# Mutating an antibody Fv against a MafI family immunity protein

The target is a MafI family immunity protein from Pseudomonas sp. M47T1.

Target sequence: MTVYDKIVLTFGRKFEGRLLPEILEGAMNYVGHGEARLAFEILCDHIAEHDVVITLAEYNEAIILAEEMGSNFEELPFVYIRKNLVVD

Starting Fv, with VH and VL each numbered sequentially: VH: EVQLLESGGGLVRPGGSLRLSCAASEFSDDVLRMVWVRQAPGKGLEWVSAITILSGKIYYADSVKSRFTISRDNSKNTLYLQMNSLRAEDTAVYYCARLEVSETGLLLLWGRGTLVTVSS VL: QSVLTQPPSVSAAPGQKVAVSCSGSSSDLEYQIVSWYQQLPGTAPKLLIYDSNKRRSGIPDRFSGSKSGTSATLGITGLQTGDEADYYCGTVDFSSGKNVFGGGTRLTVL

Structure prediction before any mutation:
């Protein structure tokens, strides 16, 4: 298990109860195949598509992970994810 | 508990060079970013440079760009800051810090610092 | 450009409470989390509060953090002379990779 794998699994686990288990597991299964970056990107797409309510800390963790994975920030759905932030 | 230990500080003349090191007491899989922060005597904290651990992206403050180089030795769990063309305004305590991820959030944890004095 | 503004100093008597403010210059803090660091005299900064309102393990519950819009606050109750220190807020602009610290607040306990 790589550092990428652990980080993405820890982030993904936060969404238990906010995404259907099969949708979450479908994304996280890519971690076990050495595709942690793909798993993270699919998870972000699901968060956006299913209008998941997230915290500000979770939003910022996703941005940090995008940076660490080398994901293209502009191709990830952060504009849509941000619409469902819990306001503090 | 992991400790960060900076070294390599000292007295140097303007235009000189120093190389700072930061060693961690143990490896950690949870580190996302290593950071240099400095504090001039009697002043506040000023971010200097960062490197992302996984992707290797590098960031510098404008005040040190082109003069300082951050690097990391993956095999030794060691962070470096090569400081060239030093100026009096670079006089500061230099702290190594690291950004860790945990189940509860993101934590920036600090070393003890090493003093750099740039003086004629 | 992100700028975090803190009052230069605050003071109160032992046993009292204080609040240390941290303000963004624009909408900088709206989408950012804030951390708080304590720097005791002659020592390195140490993390007190992360994710705007969570205490680092081992930090007494008389330290608290909150954030509202473009402003964050560190609260300290039951002040002790050992709390006399400099306190910094900090955040990261992850889209630019830059880290930002406030100018620091000197707490005096008298």
């Amino acid at each position: 298990m790589t550092v990428y794998d652990k980080i993405v699994l820890t982030f993904g686990r936060k969404f238990e109860g906010r995404l259907l288990p099969e949708i979450l597991e479908g994304a996280m299964n890519y971690v076990g195949h050495g595709e942690a970056r793909l798993a993270f990107e699919i998870l972000c797409d699901h968060i956006a598509e299913h209008d998941v309510v997230i915290t500000l800390a979770e939003y910022n963790e996703a941005i940090i992970l995008a940076e660490e994975m080398g994901s293209n920030f502009e191709e990830l759905p952060f504009v849509y994810i941000r619409k469902n932030l819990v306001v503090d | 508990e992991v400790q960060l230990l900076e070294s390599g500080g000292g007295l140097v003349r303007p235009g000189g060079s120093l190389r700072l090191s930061c060693a961690a007491s143990e490896f950690s899989d949870d580190v996302l970013r290593m950071v240099w922060v400095r504090q001039a005597p009697g002043k506040g904290l000023e971010w200097v440079s960062a490197i992302t651990i996984l992707s290797g992206k590098i960031y510098y403050a404008d005040s040190v760009k082109s003069r300082f180089t951050i690097s990391r030795d993956n095999s030794k769990n060691t962070l470096y800051l090569q400081m060239n063309s030093l100026r009096a305004e670079d006089t500061a305590v230099y702290y190594c810090a690291r950004l860790e991820v945990s189940e509860t959030g993101l934590l920036l944890l600090w070393g003890r610092g090493t003093l750099v004095t740039v003086s004629s | 450009q992100s700028v975090l503004t803190q009052p230069p100093s605050v003071s109160a008597a032992p046993g009292q409470k204080v609040a240390v403010s941290c303000s963004g210059s624009s909408s900088d803090l709206e989408y950012q989390i804030v951390s708080w660091y304590q720097q005791l005299p002659g020592t390195a900064p140490k993390l007190l509060i992360y994710d705007s309102n969570k205490r680092r393990s081992g930090i007494p519950d008389r330290f608290s953090g909150s954030k509202s819009g473009t402003s964050a606050t560190l609260g300290i109750t039951g002040l002790q002379t050992g709390d006399e220190a400099d306190y910094y807020c900090g955040t990261v602009d992850f889209s630019s990779g830059k880290n930002v610290f406030g100018g620091g607040t000197r707490l005096t306990v008298l």

Every structure and effect on binding described here was computed rather than measured in an experiment.

## Round 1: isoleucine in place of VH Leu54

Computationally, the binder carrying isoleucine in place of VH Leu54 bound comparably to the starting design, which remained the template (the best design so far). In CDR-H2, leucine had rested against the target's Val3, Tyr4, Ile7 and Glu68. Isoleucine stayed against Val3 and Tyr4 and kept a backbone hydrogen bond to Glu68, but lost Ile7 and the bond to Tyr4. Either greasy side chain apparently suited this patch.

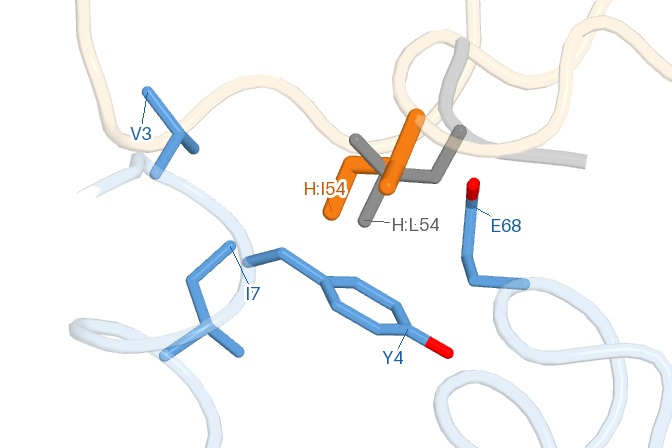
Isoleucine (orange) in place of VH Leu54 (gray), with the target's Val3, Tyr4, Ile7 and Glu68 (blue). Throughout, dashed lines are the polar contacts of just the one model drawn; only those that persist from model to model count as bonds in the text.

## Round 2: lysine in place of VH Thr52

In this binder, lysine in place of VH Thr52 reduced predicted binding and was dropped. Threonine had sat against the target's Glu68. Lysine kept that contact and added a salt bridge and a hydrogen bond to Glu67, but VH Ser55 and VH Tyr59 lost their packing against these glutamates. The long side chain may have displaced its CDR-H2 neighbors, costing more than the charge pair earned.

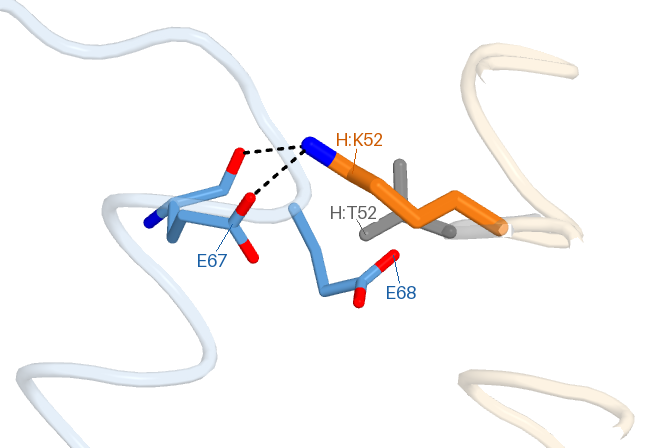
Lysine in place of VH Thr52, with the target's Glu67 and Glu68.

## Round 3: valine in place of VH Ile53

Introduced into the template, valine in place of VH Ile53 produced no net change in modelled binding and was not kept. Both residues only grazed the target's Glu68, so trimming the side chain probably gave up little, although VH Tyr59 lost its packing against Glu67.

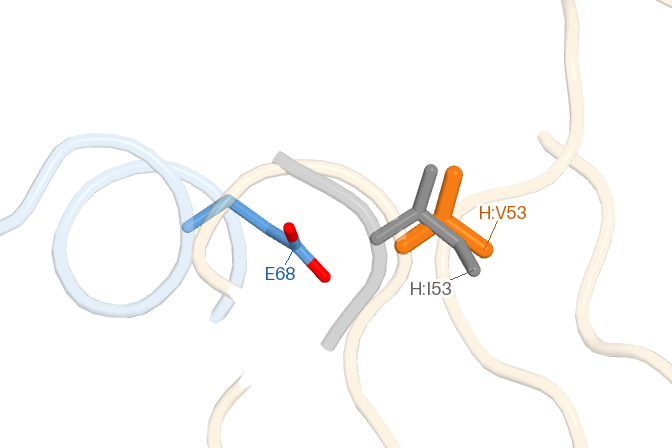
Valine in place of VH Ile53, with the target's Glu68.

## Round 4: threonine in place of VH Asp30

With threonine in place of VH Asp30, the binder was predicted to bind about as well as the template, which stayed unchanged. This CDR-H1 aspartate had only brushed the target's Lys6, and threonine made no lasting contact. The negative charge seemed to have contributed little.

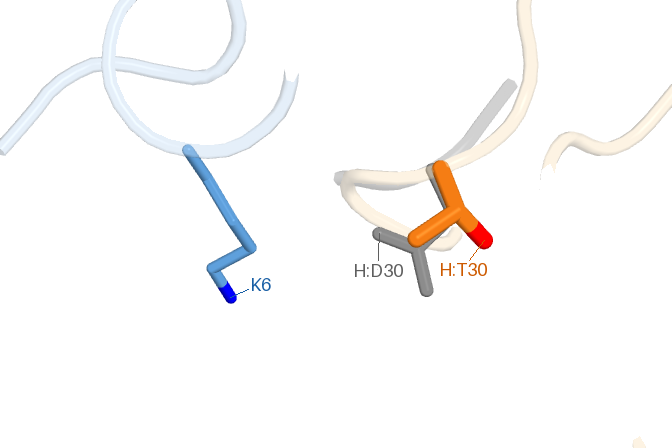
Threonine in place of VH Asp30, with the target's Lys6.

## Round 5: arginine in place of VL Gln32

Arginine in place of VL Gln32 boosted predicted binding, and this design became the template. The local contacts did not explain why, since both CDR-L1 residues merely skimmed the target's Leu56 and Asn60. Elsewhere, VH Ser55 gained a hydrogen bond to the target's Glu68, VH Glu103 gained a backbone hydrogen bond to Lys14, and VH Leu106 reached Asn60, while VL Tyr31 lost Leu85. The benefit may have come from a small shift in how the whole Fv sat.

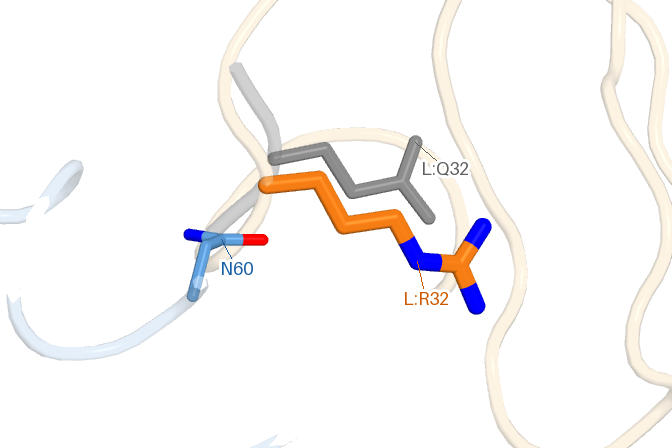
Arginine in place of VL Gln32, with the target's Asn60.

## Round 6: phenylalanine in place of VH Tyr59

Placed in the new template, phenylalanine in place of VH Tyr59 produced a loss in computed binding and was discarded. The CDR-H2 tyrosine had hydrogen bonded to the target's Glu67, whereas phenylalanine could only lean against it. VH Lys57 also lost its hydrogen bond to that residue's backbone. Since the two rings differ by just a hydroxyl, the result suggested that Glu67 preferred a polar partner.

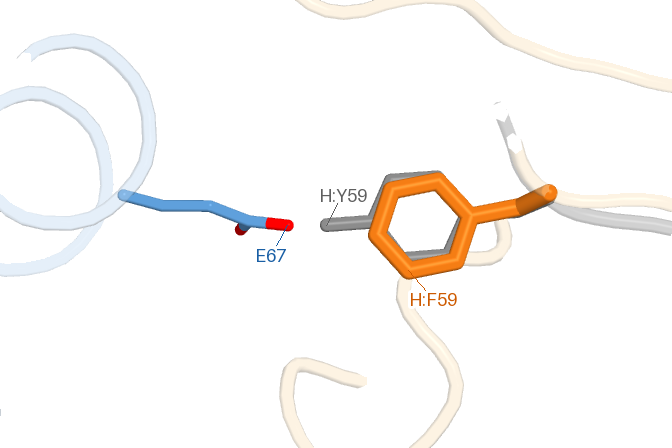
Phenylalanine in place of VH Tyr59, with the target's Glu67.

## Round 7: leucine in place of VH Asp30, methionine in place of VH Leu106, valine in place of VL Ile33 and proline in place of VL Arg56

Computationally, the binder carrying VH Leu30, VH Met106, VL Val33 and VL Pro56 compared favorably with the template, and all four mutations were carried forward.

VH Leu30 settled against the target's Lys6 and Ile7, where aspartate had held no stable contact. VH Met106 covered Asn60, Glu61 and Ile64, as leucine had. VL Val33 kept isoleucine's contacts with Leu56, Ala57 and Asn60 and added a backbone hydrogen bond to Asn60. VL position 56 stayed clear of the target before and after, and VH Leu32 lost its contact with Ile64. The new nonpolar packing and hydrogen bond were both plausible contributors, but no mutation could be credited alone.

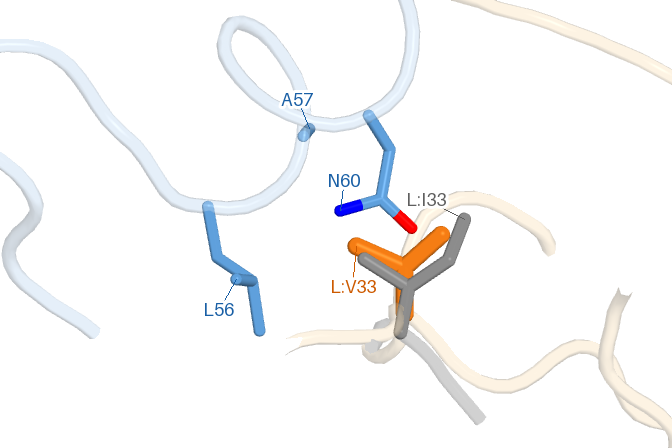
Valine in place of VL Ile33, with the target's Leu56, Ala57 and Asn60.

## Round 8: threonine in place of VH Asp29

In this binder, threonine in place of VH Asp29 did not alter predicted binding, so aspartate stayed. It had formed a salt bridge from CDR-H1 to the target's Lys6. Threonine gave up the charge pair but still touched Lys6 and added Val3, perhaps an even trade.

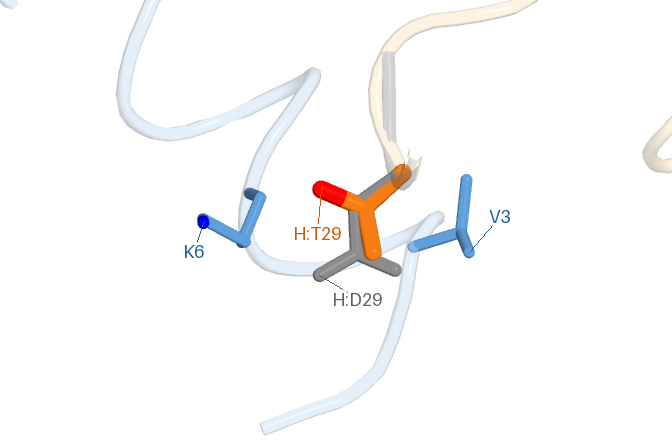
Threonine in place of VH Asp29, with the target's Val3 and Lys6.

## Round 9: glutamine in place of VH Asp29

Introduced into the template, glutamine in place of VH Asp29 produced no net change in computed binding and was set aside. It exchanged the salt bridge to the target's Lys6 for a hydrogen bond and also touched Val3, while VH Val101 picked up Glu61. As with threonine, a neutral polar residue seemed able to stand in for the charge.

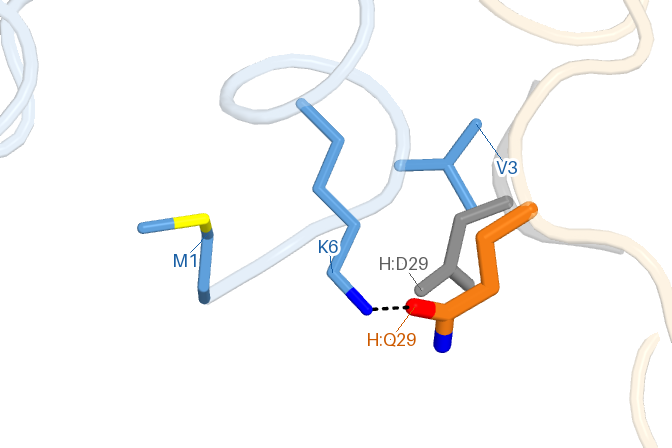
Glutamine in place of VH Asp29, with the target's Met1, Val3 and Lys6.

## Round 10: threonine in place of VH Val101

The binder with threonine in place of VH Val101 was modelled as binding comparably to the template, which was retained. In CDR-H3, valine had scarcely reached the target's Glu61. Threonine hydrogen bonded to it and touched Ile7. Farther off, VH Thr52 gained a hydrogen bond to Glu68 and VH Lys57 a salt bridge to Glu67, but VH Leu32 lost Leu65 and VH Glu103 lost its bond to Lys14. These changes may have cancelled out.

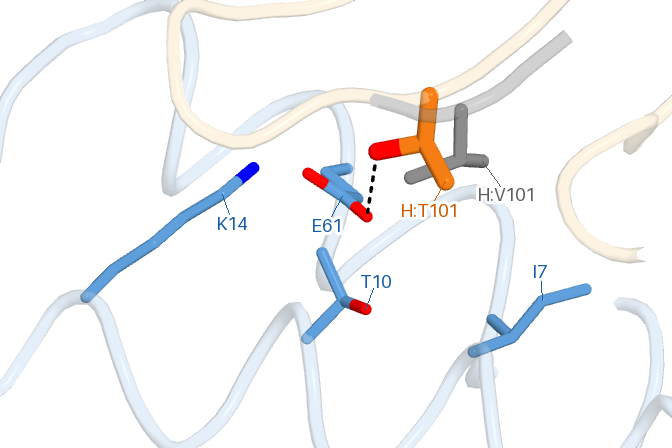
Threonine in place of VH Val101, with the target's Ile7, Thr10, Lys14 and Glu61.

## Round 11: lysine in place of VL Tyr31

Lysine in place of VL Tyr31 left predicted binding much the same and was not adopted. It preserved tyrosine's backbone hydrogen bond to the target's Asn60 and its contact with Arg82. It also reached Leu56 and bonded to the Arg82 backbone, while VL Lys67 lost Leu56. A bond made through the main chain can survive a very different side chain, which may explain the tolerance at this CDR-L1 position.

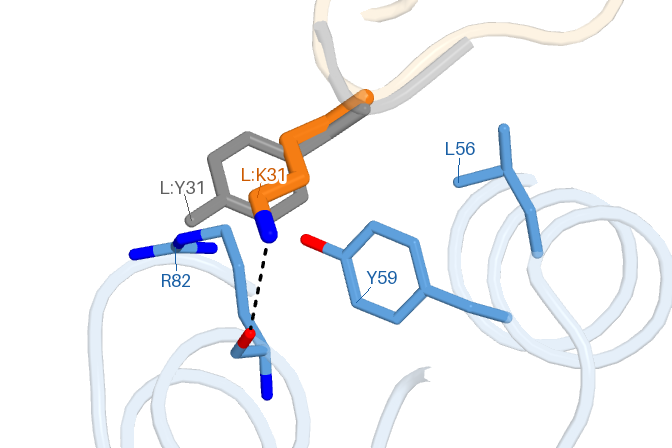
Lysine in place of VL Tyr31, with the target's Leu56, Tyr59 and Arg82.

## Round 12: leucine in place of VH Val101

Introduced into the template, leucine in place of VH Val101 produced a gain in predicted binding, and the mutation was carried forward. Where valine had only grazed the target's Glu61, leucine nestled against Ile7, Thr10 and Glu61. Its longer nonpolar side chain probably filled space that valine and the similarly sized threonine left open.

VH Lys57 gained a salt bridge to the target's Glu67, but that had also appeared with threonine, without a net benefit. The gain came despite VH Leu32 losing Leu65, VL Lys67 losing Leu56, and VL Asp51 ending up near the like-charged Glu61.

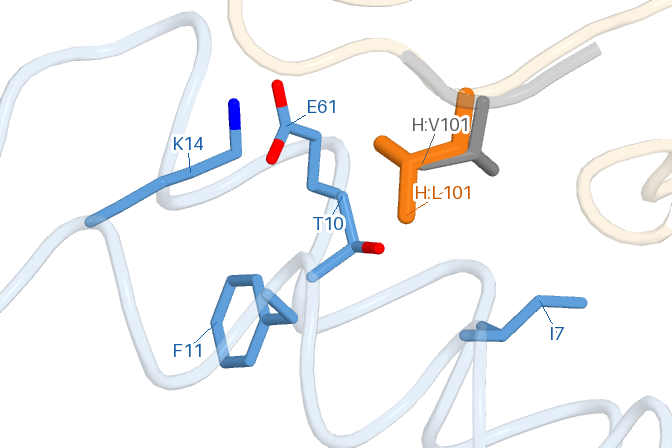
Leucine in place of VH Val101, with the target's Ile7, Thr10, Phe11, Lys14 and Glu61.

## Round 13: isoleucine in place of VH Ser102

Computationally, the binder carrying isoleucine in place of VH Ser102 compared unfavorably with the template, so serine stayed. Serine had made a backbone hydrogen bond to the target's Lys14, whereas isoleucine only brushed Thr10 and Lys14. The bulky, branched side chain may have shifted CDR-H3 out of bonding position. New contacts elsewhere with the target's Val3, Glu67 and Leu85 did not make up the difference.

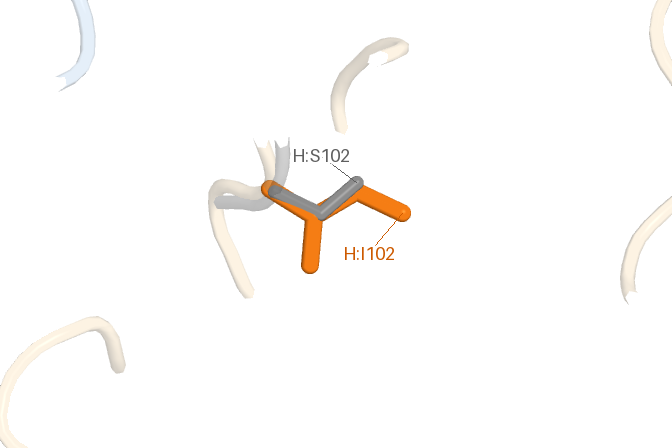
Isoleucine in place of VH Ser102, with no target residue close enough to be drawn.

## Round 14: tyrosine in place of VH Asp29, glutamine in place of VH Gly105, glutamine in place of VL Tyr31 and glutamate in place of VL Asp51

Together, VH Tyr29, VH Gln105, VL Gln31 and VL Glu51 sharply reduced predicted binding, and none was kept.

Unlike threonine and glutamine before it, VH Tyr29 lost the target's Lys6 altogether. VH Gln105 made no lasting contact where glycine had skimmed Lys14 and Glu61. VL Gln31 held on to Asn60 and Arg82 but lost Leu56, and VL Glu51 still touched Ala57 while no longer sitting close to Glu61. VH Leu54, VH Lys57 and VH Leu101 also lost their hold on Ile7, Glu67 and Thr10, respectively. The scattered losses suggested a poorer overall fit, but could not be traced to one mutation.

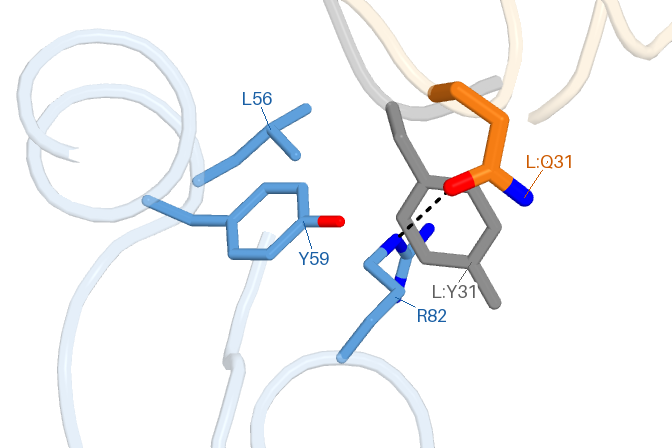
Glutamine in place of VL Tyr31, with the target's Leu56, Tyr59 and Arg82.

## Round 15: glutamine in place of VH Arg33

In the template, glutamine in place of VH Arg33 produced a loss in modelled binding and was dropped. This CDR-H1 arginine, first paired with the target's Glu67, had by now formed a salt bridge with Glu68. The shorter, neutral glutamine made no stable contact. VH Met106 also lost Asn60 and Glu61, and VL Phe94 lost Phe73, so arginine's reach and charge may have steadied the wider interface.

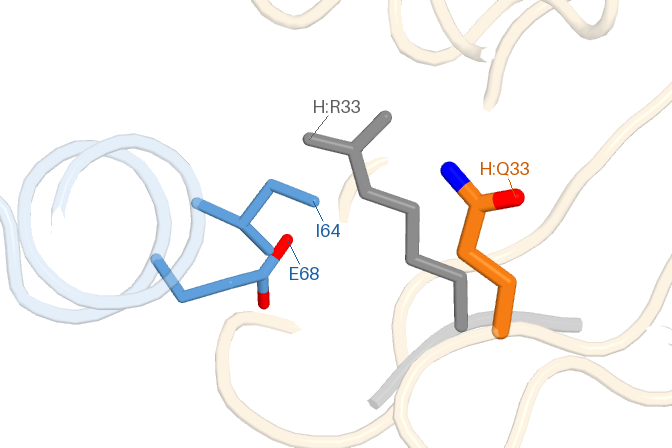
Glutamine in place of VH Arg33, with the target's Ile64 and Glu68.

## Round 16: tyrosine in place of VL Val92

With tyrosine in place of VL Val92, the binder was predicted to bind comparably to the template, and valine stayed. The ring reached from CDR-L3 to the target's Ile64, which valine had not, and VH Asp29 picked up Val3. However, VH Lys57 traded its salt bridge with Glu67 for a hydrogen bond to that residue's backbone, possibly offsetting the added packing.

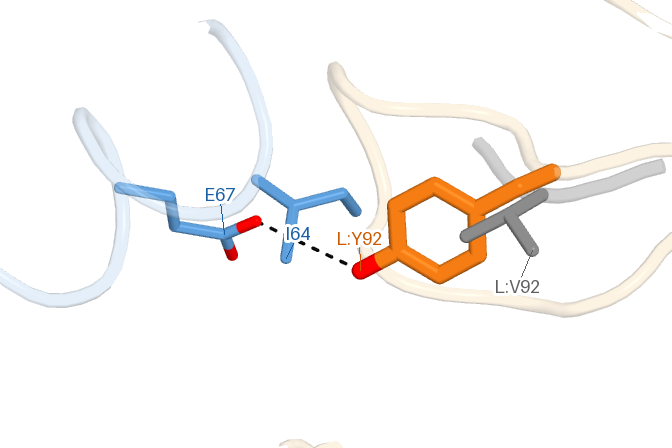
Tyrosine in place of VL Val92, with the target's Ile64 and Glu67.

## Round 17: tyrosine in place of VL Asp51

In this binder, tyrosine in place of VL Asp51 greatly reduced predicted binding and was discarded. The CDR-L2 aspartate had touched the target's Ala57 and sat near the like-charged Glu61. Tyrosine kept Ala57, removed the repulsion and hydrogen bonded to Glu61, so its own contacts did not explain the drop. VH Asp29 gained Val3, but VH Ser102 lost its bond to Lys14, hinting that the ring disturbed CDR-H3. Round 14 had also enlarged this residue, though alongside other mutations.

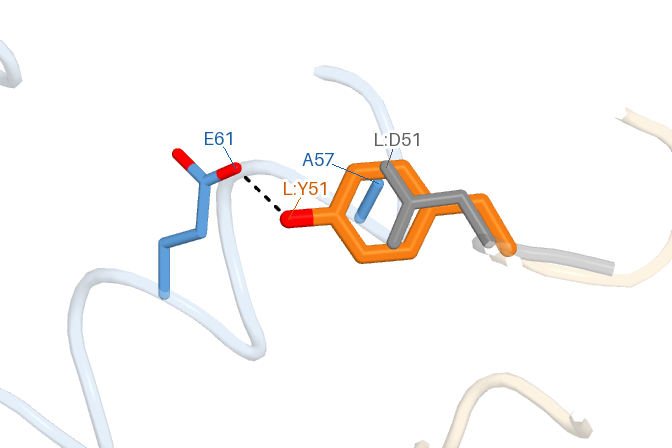
Tyrosine in place of VL Asp51, with the target's Ala57 and Glu61.

## Round 18: phenylalanine in place of VL Tyr31

Introduced into the template, phenylalanine in place of VL Tyr31 produced no net change in computed binding and was not adopted. It kept the contacts with the target's Leu56 and Arg82 and the backbone hydrogen bond to Asn60. Unlike the hydroxyl of VH Tyr59, this one appeared dispensable.

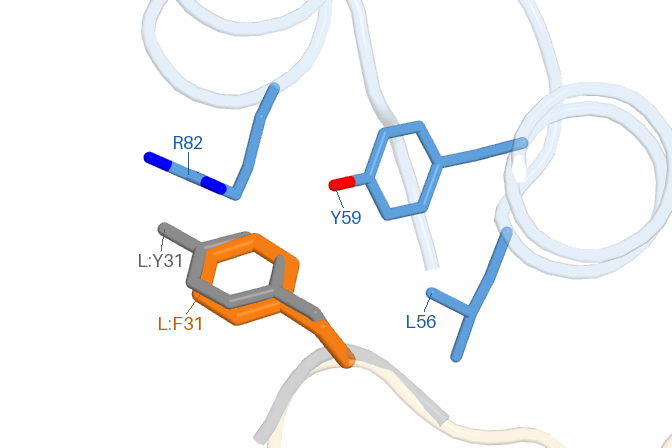
Phenylalanine in place of VL Tyr31, with the target's Leu56, Tyr59 and Arg82.

## The final design

The best design was the template from round 12, carrying VH Leu30, Leu101 and Met106 and VL Arg32, Val33 and Pro56. It was predicted to bind far better than the starting Fv, with a confidently modelled interface.

Final sequence: VH: EVQLLESGGGLVRPGGSLRLSCAASEFSDLVLRMVWVRQAPGKGLEWVSAITILSGKIYYADSVKSRFTISRDNSKNTLYLQMNSLRAEDTAVYYCARLELSETGMLLLWGRGTLVTVSS VL: QSVLTQPPSVSAAPGQKVAVSCSGSSSDLEYRVVSWYQQLPGTAPKLLIYDSNKRPSGIPDRFSGSKSGTSATLGITGLQTGDEADYYCGTVDFSSGKNVFGGGTRLTVL

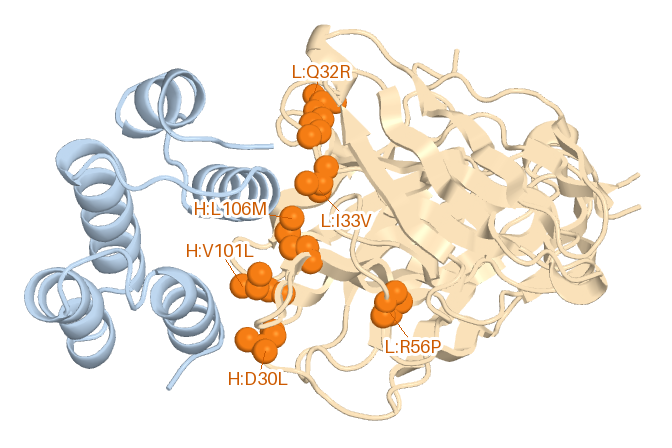
The final complex, with the target in pale blue, the binder in pale orange and the side chains that differ from the start as orange spheres.

## What this target wants from a binder

The predictions favored nonpolar side chains against the target's helices. VH Leu30, Leu32, Leu54 and Leu101 gathered around the target's Ile7, with the clearest evidence for leucine at VH 101. VH Met106, VL Val33 and VL Phe94 covered the stretch from the target's Leu56 to Ile64.

The target's Glu67 and Glu68 favored positive or hydrogen bonding partners, namely VH Arg33, VH Lys57 and, when tested, VH Tyr59. Backbone hydrogen bonds tied VH Ser102 and Glu103 to the target's Lys14, and VL Tyr31 and Val33 to its Asn60. Arginine was favored at VL 32 despite little direct contact, while VH 29 accepted aspartate, threonine or glutamine, and VL 31 accepted tyrosine, phenylalanine or lysine.

The predictions argued against stripping the charge from VH Arg33 or the hydroxyl from VH Tyr59, and against larger side chains at VH 52, VH 102 and especially VL 51. Even a new salt bridge or hydrogen bond could accompany weaker predicted binding when other contacts slipped away.